The target is fucose mutarotase from jawed vertebrates (Gnathostomata), possibly a single domain of it: MVVLKGIPHILSPELLYALAKMGHGDELVLADSNFPTSSICAHGPKEIRADGLGIPQLLEAILKLLPLDTYVSCPAAVMDLVESDKLKGLPVPVWDIYSQLLHLNNAQSNLDKVERFAFYERAKKAFAVVATGETALYGNLILKKGVISAENLK

The starting design is a 67-residue minibinder: GIEDRIRRYLRSFRRAAAQLEAQLRAAEERGGSEEERRDIRYALRILKALARRRLRNYIRRYRRRRQ

This is the structural model for those sequences.
Amino acid sequence: MVVLKGIPHILSPELLYALAKMGHGDELVLADSNFPTSSICAHGPKEIRADGLGIPQLLEAILKLLPLDTYVSCPAAVMDLVESDKLKGLPVPVWDIYSQLLHLNNAQSNLDKVERFAFYERAKKAFAVVATGETALYGNLILKKGVISAENLK
Amino acid sequence: GIEDRIRRYLRSFRRAAAQLEAQLRAAEERGGSEEERRDIRYALRILKALARRRLRNYIRRYRRRRQ
């Protein structure tokens, strides 16, 4: 574990490096434990391990450092339920936690819901996929990096 | 100032917790699945942990300003 002033300790050096290297519009996937991370990353994204860590805790830490895109209405996206789970009315309460964290960090808090196959195709184009220990069903999250305005840099 | 931001965030956490608690009660009353109830309880645990972390950070910053 690397201890640096102002940096959340949950963020590994590899994840910090990726966050810094991402450009405007690049995407980061936070993958739940059921996500096919290795298969997706074989198509290009960097695979980052965060085994045993939850997505809400990682998201809180990431949002302290990563600006989100303001040129799109939903810089955060989740994988939408498949039809059978929609018919059952399966709740995904962890999505409310994602929205709360986005709101608390002055980001657009609406979550884009992306159909499962389209989610996989989008993930194949991501800068990185973070494989987590998140156990919530439908816990996967995509974040689109934005810019820090010149006013806030100075 | 910072006290106002923290007060607003704490109110937001309380509202979110009340919503999840209402969802859990509704799921219990209609006989919802164990997976449904488990995921709501998990979300409540996470929300409470986030609120505690915010409070600890506020106390730490407040103490520094008072030295």
């Amino acid at each position: 574990m690397v201890v640096l002033k102002g940096i959340p300790h949950i963020l590994s050096p590899e994840l910090l490096y990726a966050l810094a290297k991402m450009g405007h519009g690049d995407e980061l996937v936070l993958a739940d434990s059921n996500f096919p991370t290795s298969s997706i990353c074989a198509h290009g994204p960097k695979e980052i391990r965060a085994d045993g860590l939850g997505i809400p805790q990682l998201l809180e830490a990431i949002l302290k450092l990563l600006p989100l895109d303001t040129y799109v209405s939903c810089p955060a996206a989740v994988m939408d339920l498949v039809e059978s789970d929609k018919l059952k009315g399966l709740p995904v309460p962890v999505w409310d936690i994602y929205s709360q964290l986005l709101h608390l960090n002055n980001a657009q808090s609406n979550l884009d819901k992306v159909e499962r196959f389209a989610f996989y195709e989008r993930a194949k184009k991501a800068f990185a996929v973070v494989a987590t220990g998140e156990t919530a069903l439908y816990g996967n999250l995509i974040l689109k990096k934005g810019v820090i305005s010149a006013e806030n840099l100075k | 100032g910072i006290e106002d931001r923290i007060r607003r965030y704490l109110r937001s956490f309380r509202r979110a917790a009340a919503q999840l608690e209402a969802q859990l009660r509704a799921a219990e009353e209609r006989g919802g699945s164990e997976e449904e109830r488990r995921d709501i309880r998990y979300a409540l645990r996470i929300l409470k942990a986030l609120a505690r972390r915010r409070l600890r950070n506020y106390i730490r910053r407040y103490r520094r300003r008072r030295q």

The site centres on a helical stretch of the target carrying Pro93, Ile97, Gln100, Leu101 and Leu104. Nearby lie its helical Pro56 and Glu60 and its loop residues Pro91, Glu134 and Ala136. Two binder helices cover this mixture of hydrophobic and polar groups.

All structures and binding effects described here come from computer prediction, not from experiments. Each mutant is built on the current lead, the best design so far, and its changes are kept only if it improves on that lead.

## Mutant 1

With p.Glu36Tyr/p.Leu50Arg, predicted affinity decreases. On the binder's second helix, Glu36 rests against target Pro91, and Leu50 against target Glu60 and Leu101. The mutant cannot be placed reliably. A charge may be unwelcome beside Leu101, but either change could be responsible.

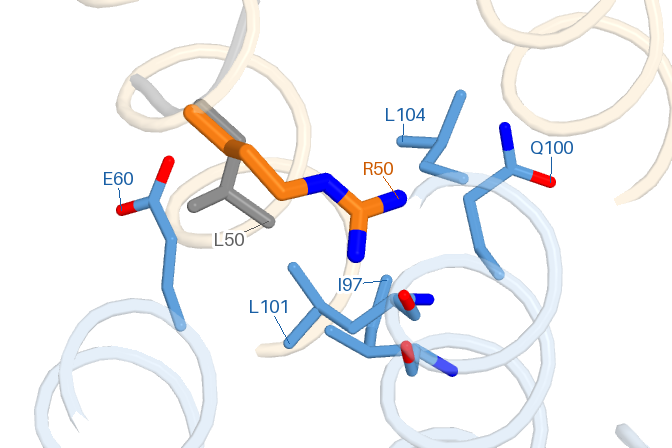
p.Leu50Arg overlaid on the earlier pose near target Glu60 and Leu101, with the old side chain gray, the new one orange and target residues blue. The close-ups each come from a single predicted structure, whose polar contacts are dashed; the text counts only contacts that most of the models share.

## Mutant 2

The change p.Leu20Ala brings a predicted loss. Leu20 reaches from the binder's first helix to the ring of target Pro93. Alanine is probably too short to keep this hydrophobic contact, although the mutant's binding geometry is uncertain.

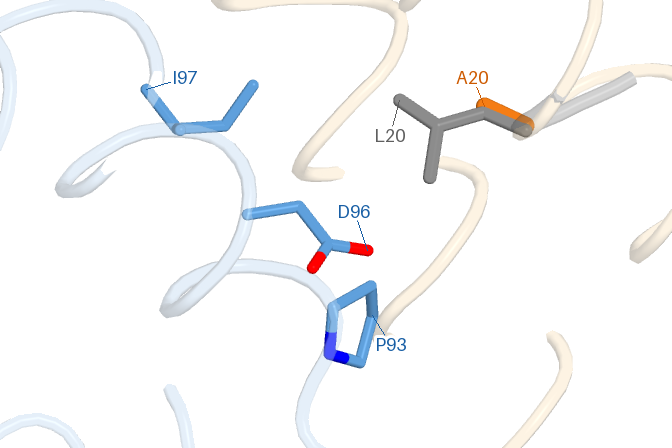
p.Leu20Ala overlaid on the earlier pose, near target Pro93, Asp96 and Ile97.

## Mutant 3

Predicted affinity is about the same with p.Arg53Lys, so arginine stays. Binder Arg53, in the second helix, forms a salt bridge with target Glu60. Lysine keeps the positive charge, but the model is too uncertain to show whether the bridge survives.

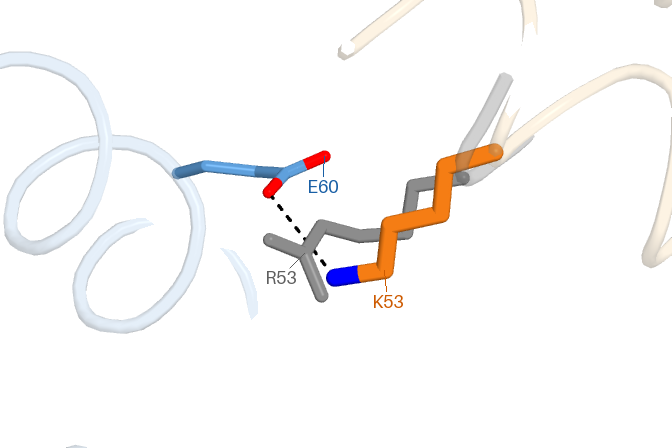
p.Arg53Lys beside target Glu60.

## Mutant 4

For p.Leu47Glu, predicted affinity decreases. Leu47, in the binder's second helix, lies against target Ile97. No dependable arrangement emerges for the mutant, but a carboxylate here would plausibly give up water without finding a polar partner in return.

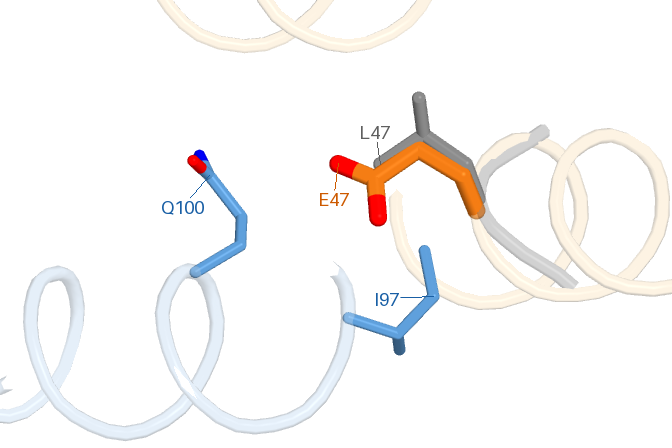
p.Leu47Glu overlaid on the earlier pose, near target Ile97 and Gln100.

## Mutant 5

The pair p.Phe13Met/p.Arg54Asn gives a predicted loss. Binder Phe13, in the first helix, covers target Gln100 and Leu104, while binder Arg54 only grazes target Leu104 and Asn105. Losing the broad aromatic ring may matter, but the changes are not separated and the new contacts are unresolved.

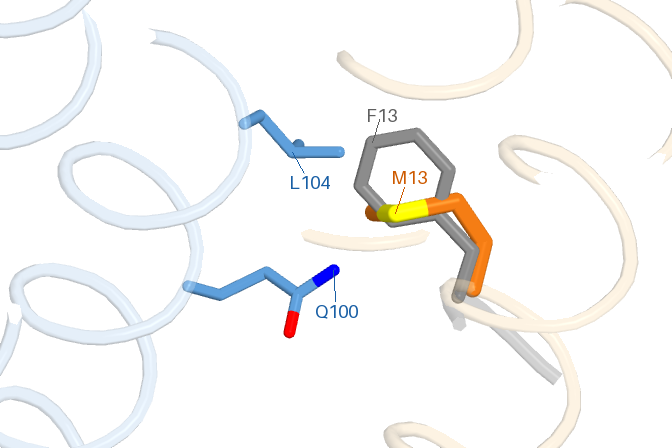
p.Phe13Met overlaid on the earlier pose, near target Gln100 and Leu104.

## Mutant 6

With p.Ala49Arg/p.Arg53Glu, predicted affinity increases, and this mutant becomes the current lead. Binder Ala49 has no stable contact, whereas Arg49 takes over the salt bridge to target Glu60 from position 53, one helical turn away. The new Glu53 puts a like charge near Glu60. Binder Leu50 also leaves Glu60, and binder Asp39 meets target Ala136.

Position 49 may offer a better approach to the target's carboxylate, enough to outweigh the repulsion, though neither change is tested alone.

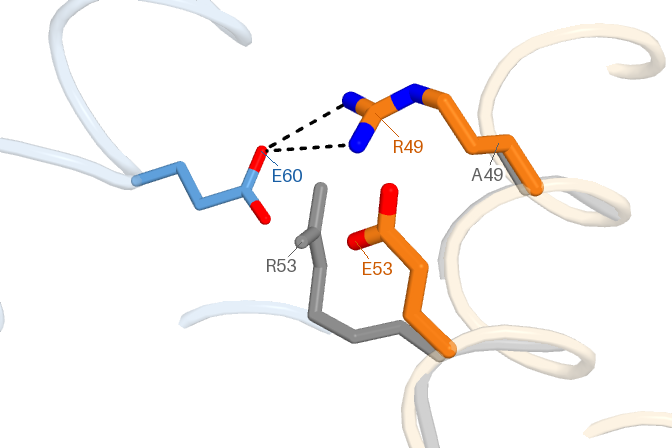
p.Ala49Arg/p.Arg53Glu around target Glu60, with the old binder overlaid on the new pose.

## Mutant 7

Combining p.Ile40His/p.Ala43Phe produces a large predicted loss. Both original residues, in the binder's second helix, touch target Pro93, and Ala43 also meets target Ile97. Two bulky rings may crowd this surface, but no trustworthy model of the complex is available to confirm it.

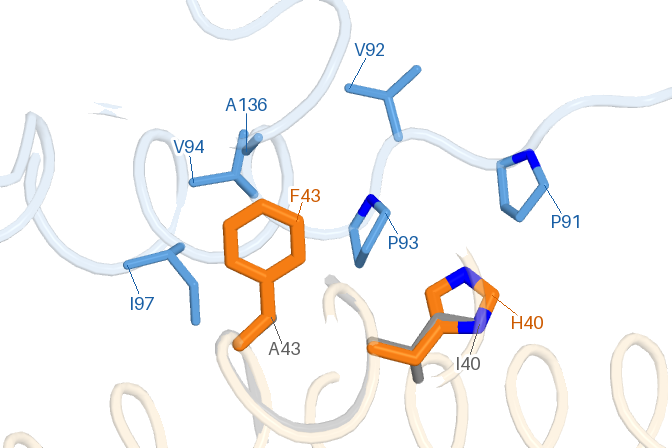
p.Ile40His/p.Ala43Phe overlaid on the earlier pose, near target Pro93, Val94 and Ile97.

## Mutant 8

After p.Tyr42Gln, predicted affinity decreases sharply. Binder Tyr42 both leans on target Glu134 and hydrogen-bonds to it, while the mutant's placement is unclear. Glutamine can also donate hydrogen bonds, so the missing feature may be the ring's reach or packing surface.

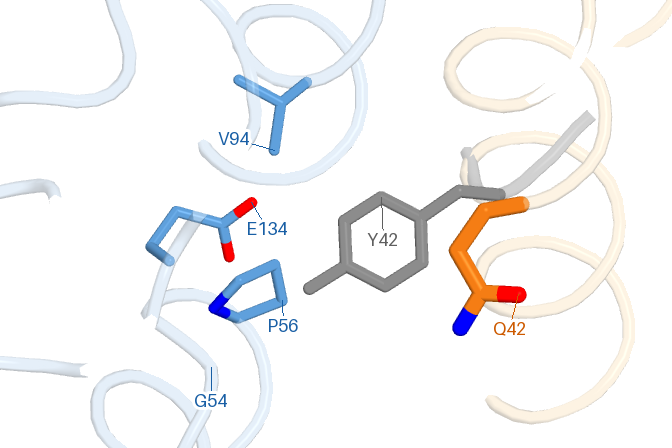
p.Tyr42Gln overlaid on the earlier pose, near target Pro56 and Glu134.

## Mutant 9

The changes p.Leu47Ile/p.Leu50Arg cause a large predicted loss. In the current lead, binder Leu47 contacts target Ile97 and Gln100, and binder Leu50 contacts target Leu101. Their replacements cannot be located with confidence. Both mutants containing Arg50 fare poorly, which suggests a preference for a hydrophobic residue, although each carries a second change.

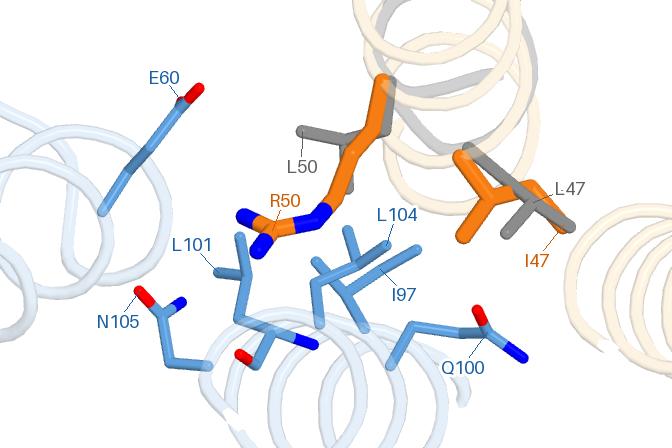
p.Leu47Ile/p.Leu50Arg overlaid on the earlier pose, near target Ile97, Gln100 and Leu101.

## Mutant 10

The change p.Ala43His brings a large predicted gain and enters the current lead. Where alanine touches target Pro93 and Ile97, histidine nestles against Pro56, Val94 and Ile97 and hydrogen-bonds to Glu134. Its ring seems suited to a hydrophobic patch with an acidic edge, offering both a flat face and polar nitrogens.

The whole binder also shifts. Its Tyr9, Ala16 and Gln19 pick up target Gln100, Asp96 and Pro91, respectively. Meanwhile, its Glu36 leaves target Leu90 and Pro91, and its Asp39 leaves target Pro93. Some of the benefit may come from this repositioning.

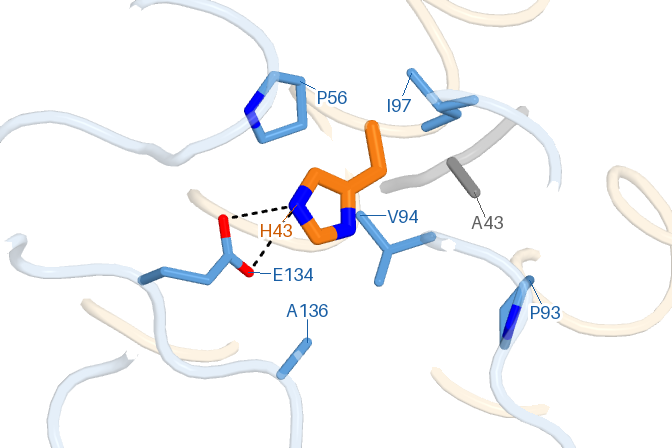
p.Ala43His among target Pro56, Val94, Ile97 and Glu134.

## Mutant 11

With p.Ala16Ser, predicted affinity is essentially unchanged, and the change is not kept. Like alanine at this first-helix position, serine touches target Asp96, and it adds a hydrogen bond to it. Such a bond may do little more than replace the ones both groups make with water.

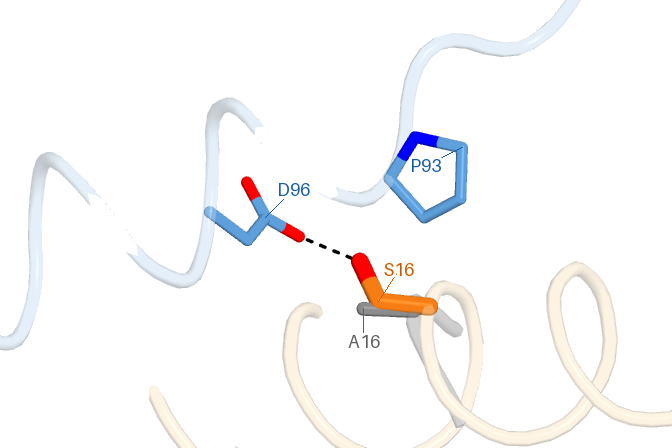
p.Ala16Ser beside target Pro93 and Asp96.

## Mutant 12

For p.His43Phe/p.Leu50Ile, the predicted loss is large. Binder His43 bonds to target Glu134, and binder Leu50 now spans target Gln100, Leu101 and Leu104. Phenylalanine cannot make that hydrogen bond, and isoleucine branches closer to the backbone than leucine. Either could explain the result, as the mutant has no well-defined binding mode.

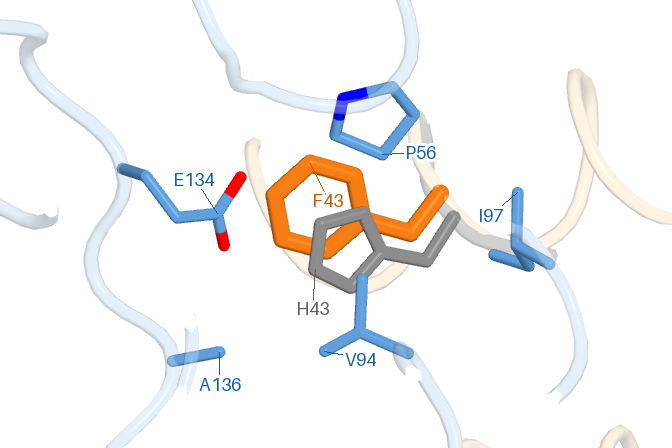
p.His43Phe overlaid on the earlier pose, near target Pro56, Val94 and Glu134.

## Mutant 13

The pair p.Tyr9Phe/p.Ala16Thr gives a predicted gain, and both changes join the current lead. Binder Tyr9 rests on target Gln100, which Phe9 only brushes, and binder Arg54 loses its packing there too. Thr16 keeps alanine's contact with target Asp96, hydrogen-bonds to it and also reaches target Pro93.

Since serine's hydroxyl makes little difference, threonine's extra methyl group is a plausible contributor. An effect of Phe9 cannot be excluded.

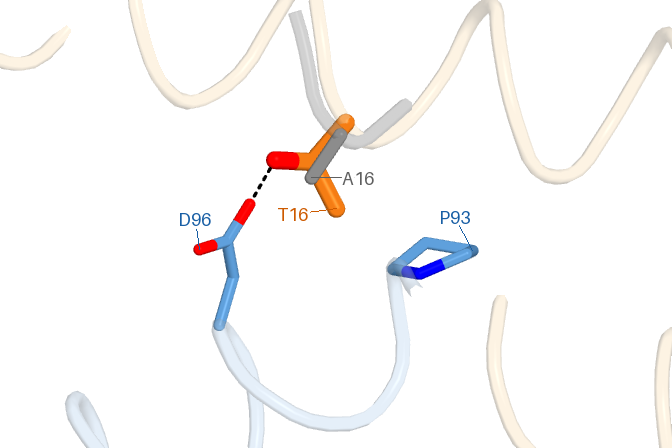
p.Ala16Thr beside target Pro93 and Asp96.

## Mutant 14

With p.Arg30Ala/p.Arg54Gly, predicted affinity decreases. Binder position 30 has no lasting target contact in either form. Binder Arg54 hydrogen-bonds to target Gln100 and lies along His103 and Leu104, whereas glycine scarcely reaches Leu104. Binder Leu50 also loses Gln100. The contacts point toward position 54, where glycine may additionally loosen the helix, but its effect is not isolated.

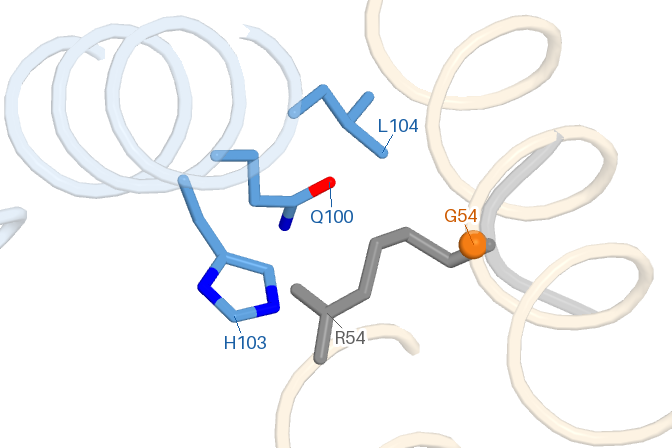
p.Arg54Gly near target Gln100, His103 and Leu104.

## Mutant 15

Introducing p.Thr16His leads to a large predicted loss. Binder Thr16 fits against target Pro93 and Asp96, while histidine's position cannot be established. Alanine, serine and threonine are all accommodated here, so the ring is probably too big.

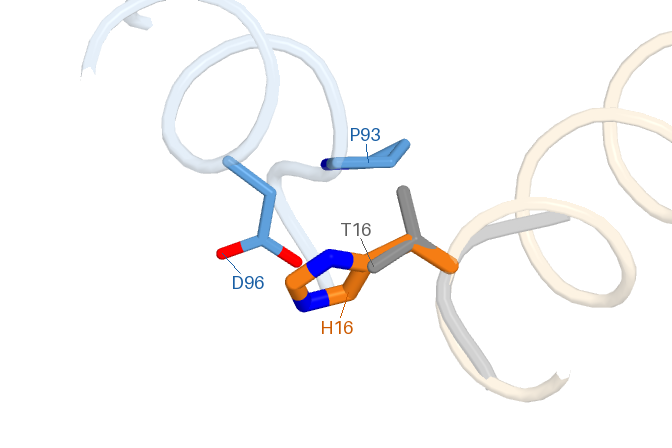
p.Thr16His overlaid on the earlier pose, near target Pro93 and Asp96.

## Mutant 16

With p.Glu35Asp/p.Asp39Tyr, predicted affinity decreases steeply. Binder position 35 loses a glancing contact with target Thr135. Binder Asp39, despite its nearness to the target's acidic Glu134, hydrogen-bonds to both the backbone and side chain of Thr135. Tyr39 instead touches target Glu134 and Ala136, bonding to the former and to the backbone of the latter.

Elsewhere, binder Phe9 and Arg54 gain packing against target Gln100, and binder Ser12 bonds to target Asp96. The contacts do not readily explain the outcome, though the hold on Thr135 may be worth more than these additions.

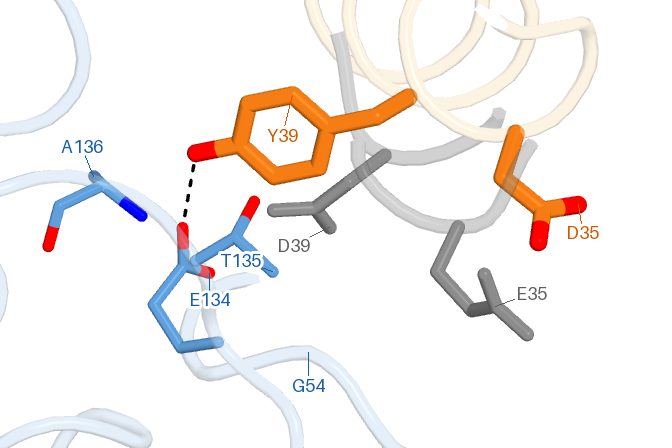
p.Glu35Asp/p.Asp39Tyr near target Glu134, Thr135 and Ala136.

## Mutant 17

The change p.Tyr42Phe leaves predicted affinity about level, so tyrosine remains. In the shifted binder, either ring lies against target Gln57. The earlier hydrogen bond to target Glu134 is already gone, which may be why the hydroxyl is dispensable.

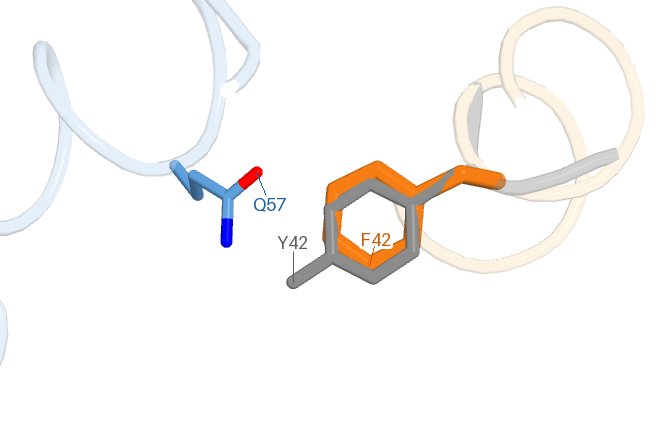
p.Tyr42Phe beside target Gln57.

## Mutant 18

For p.Leu20Met/p.His43Leu, the result is a large predicted loss. Binder Leu20 covers target Pro93, and binder His43 combines hydrophobic packing with its bond to target Glu134. The new contacts are uncertain. Leucine, like phenylalanine, cannot supply that bond, although Met20 may share responsibility.

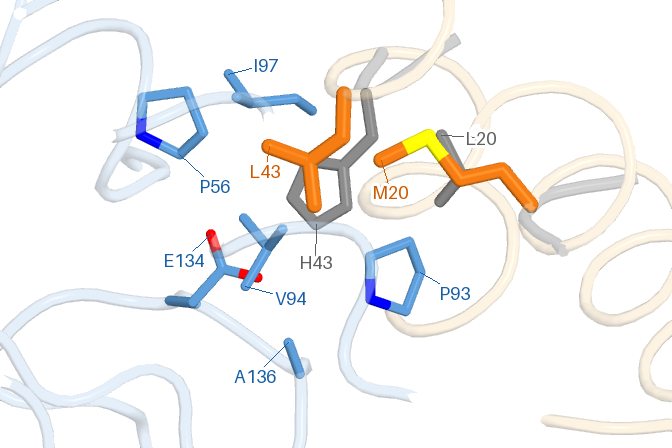
p.Leu20Met/p.His43Leu overlaid on the earlier pose, near target Pro93, Ile97 and Glu134.

## The resulting design

The best design overall is mutant 13, which carries p.Tyr9Phe/p.Ala16Thr/p.Ala43His/p.Ala49Arg/p.Arg53Glu. It shows a large predicted gain over the start, with a confidently modelled interface.

Its sequence is: GIEDRIRRFLRSFRRTAAQLEAQLRAAEERGGSEEERRDIRYHLRILKRLARERLRNYIRRYRRRRQ

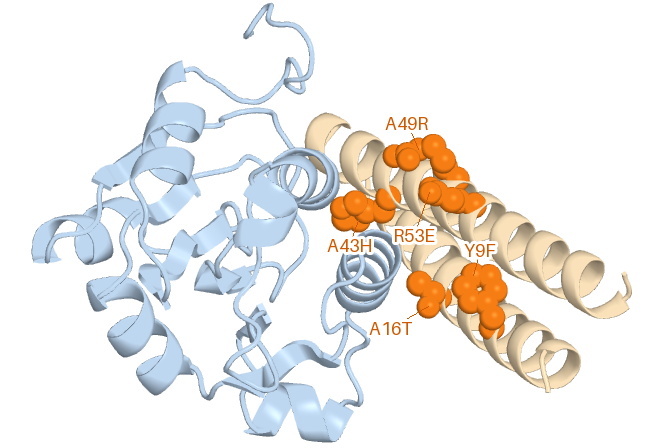
The final complex, with the target pale blue, the binder pale orange and side chains that differ from the start as orange spheres.

## What this target wants from a binder

The predictions favor a hydrophobic centre bordered by well-placed polar groups. The clearest preference is histidine at binder position 43, packing against target Pro56, Val94 and Ile97 while bonding to Glu134. Leucines at binder positions 20, 47 and 50 cover target Pro93, Ile97 and the Leu101 region, respectively, and binder Ile46 adds packing on target Pro56 and Ile97.

Around this centre, the models favor a small residue such as threonine at position 16, facing target Asp96, and an aromatic ring at 42. Paired changes lend less direct support to binder Arg49 opposite target Glu60, Asp39 against target Thr135, and Arg54 along target Gln100, His103 and Leu104.

The predictions argue against shortening Leu20, placing a bulky residue at 16, or putting a charge at 47 and probably at 50. Phenylalanine and leucine at 43 also look unfavorable, though both appear only alongside other changes. Extra modelled contacts do not by themselves ensure a predicted gain.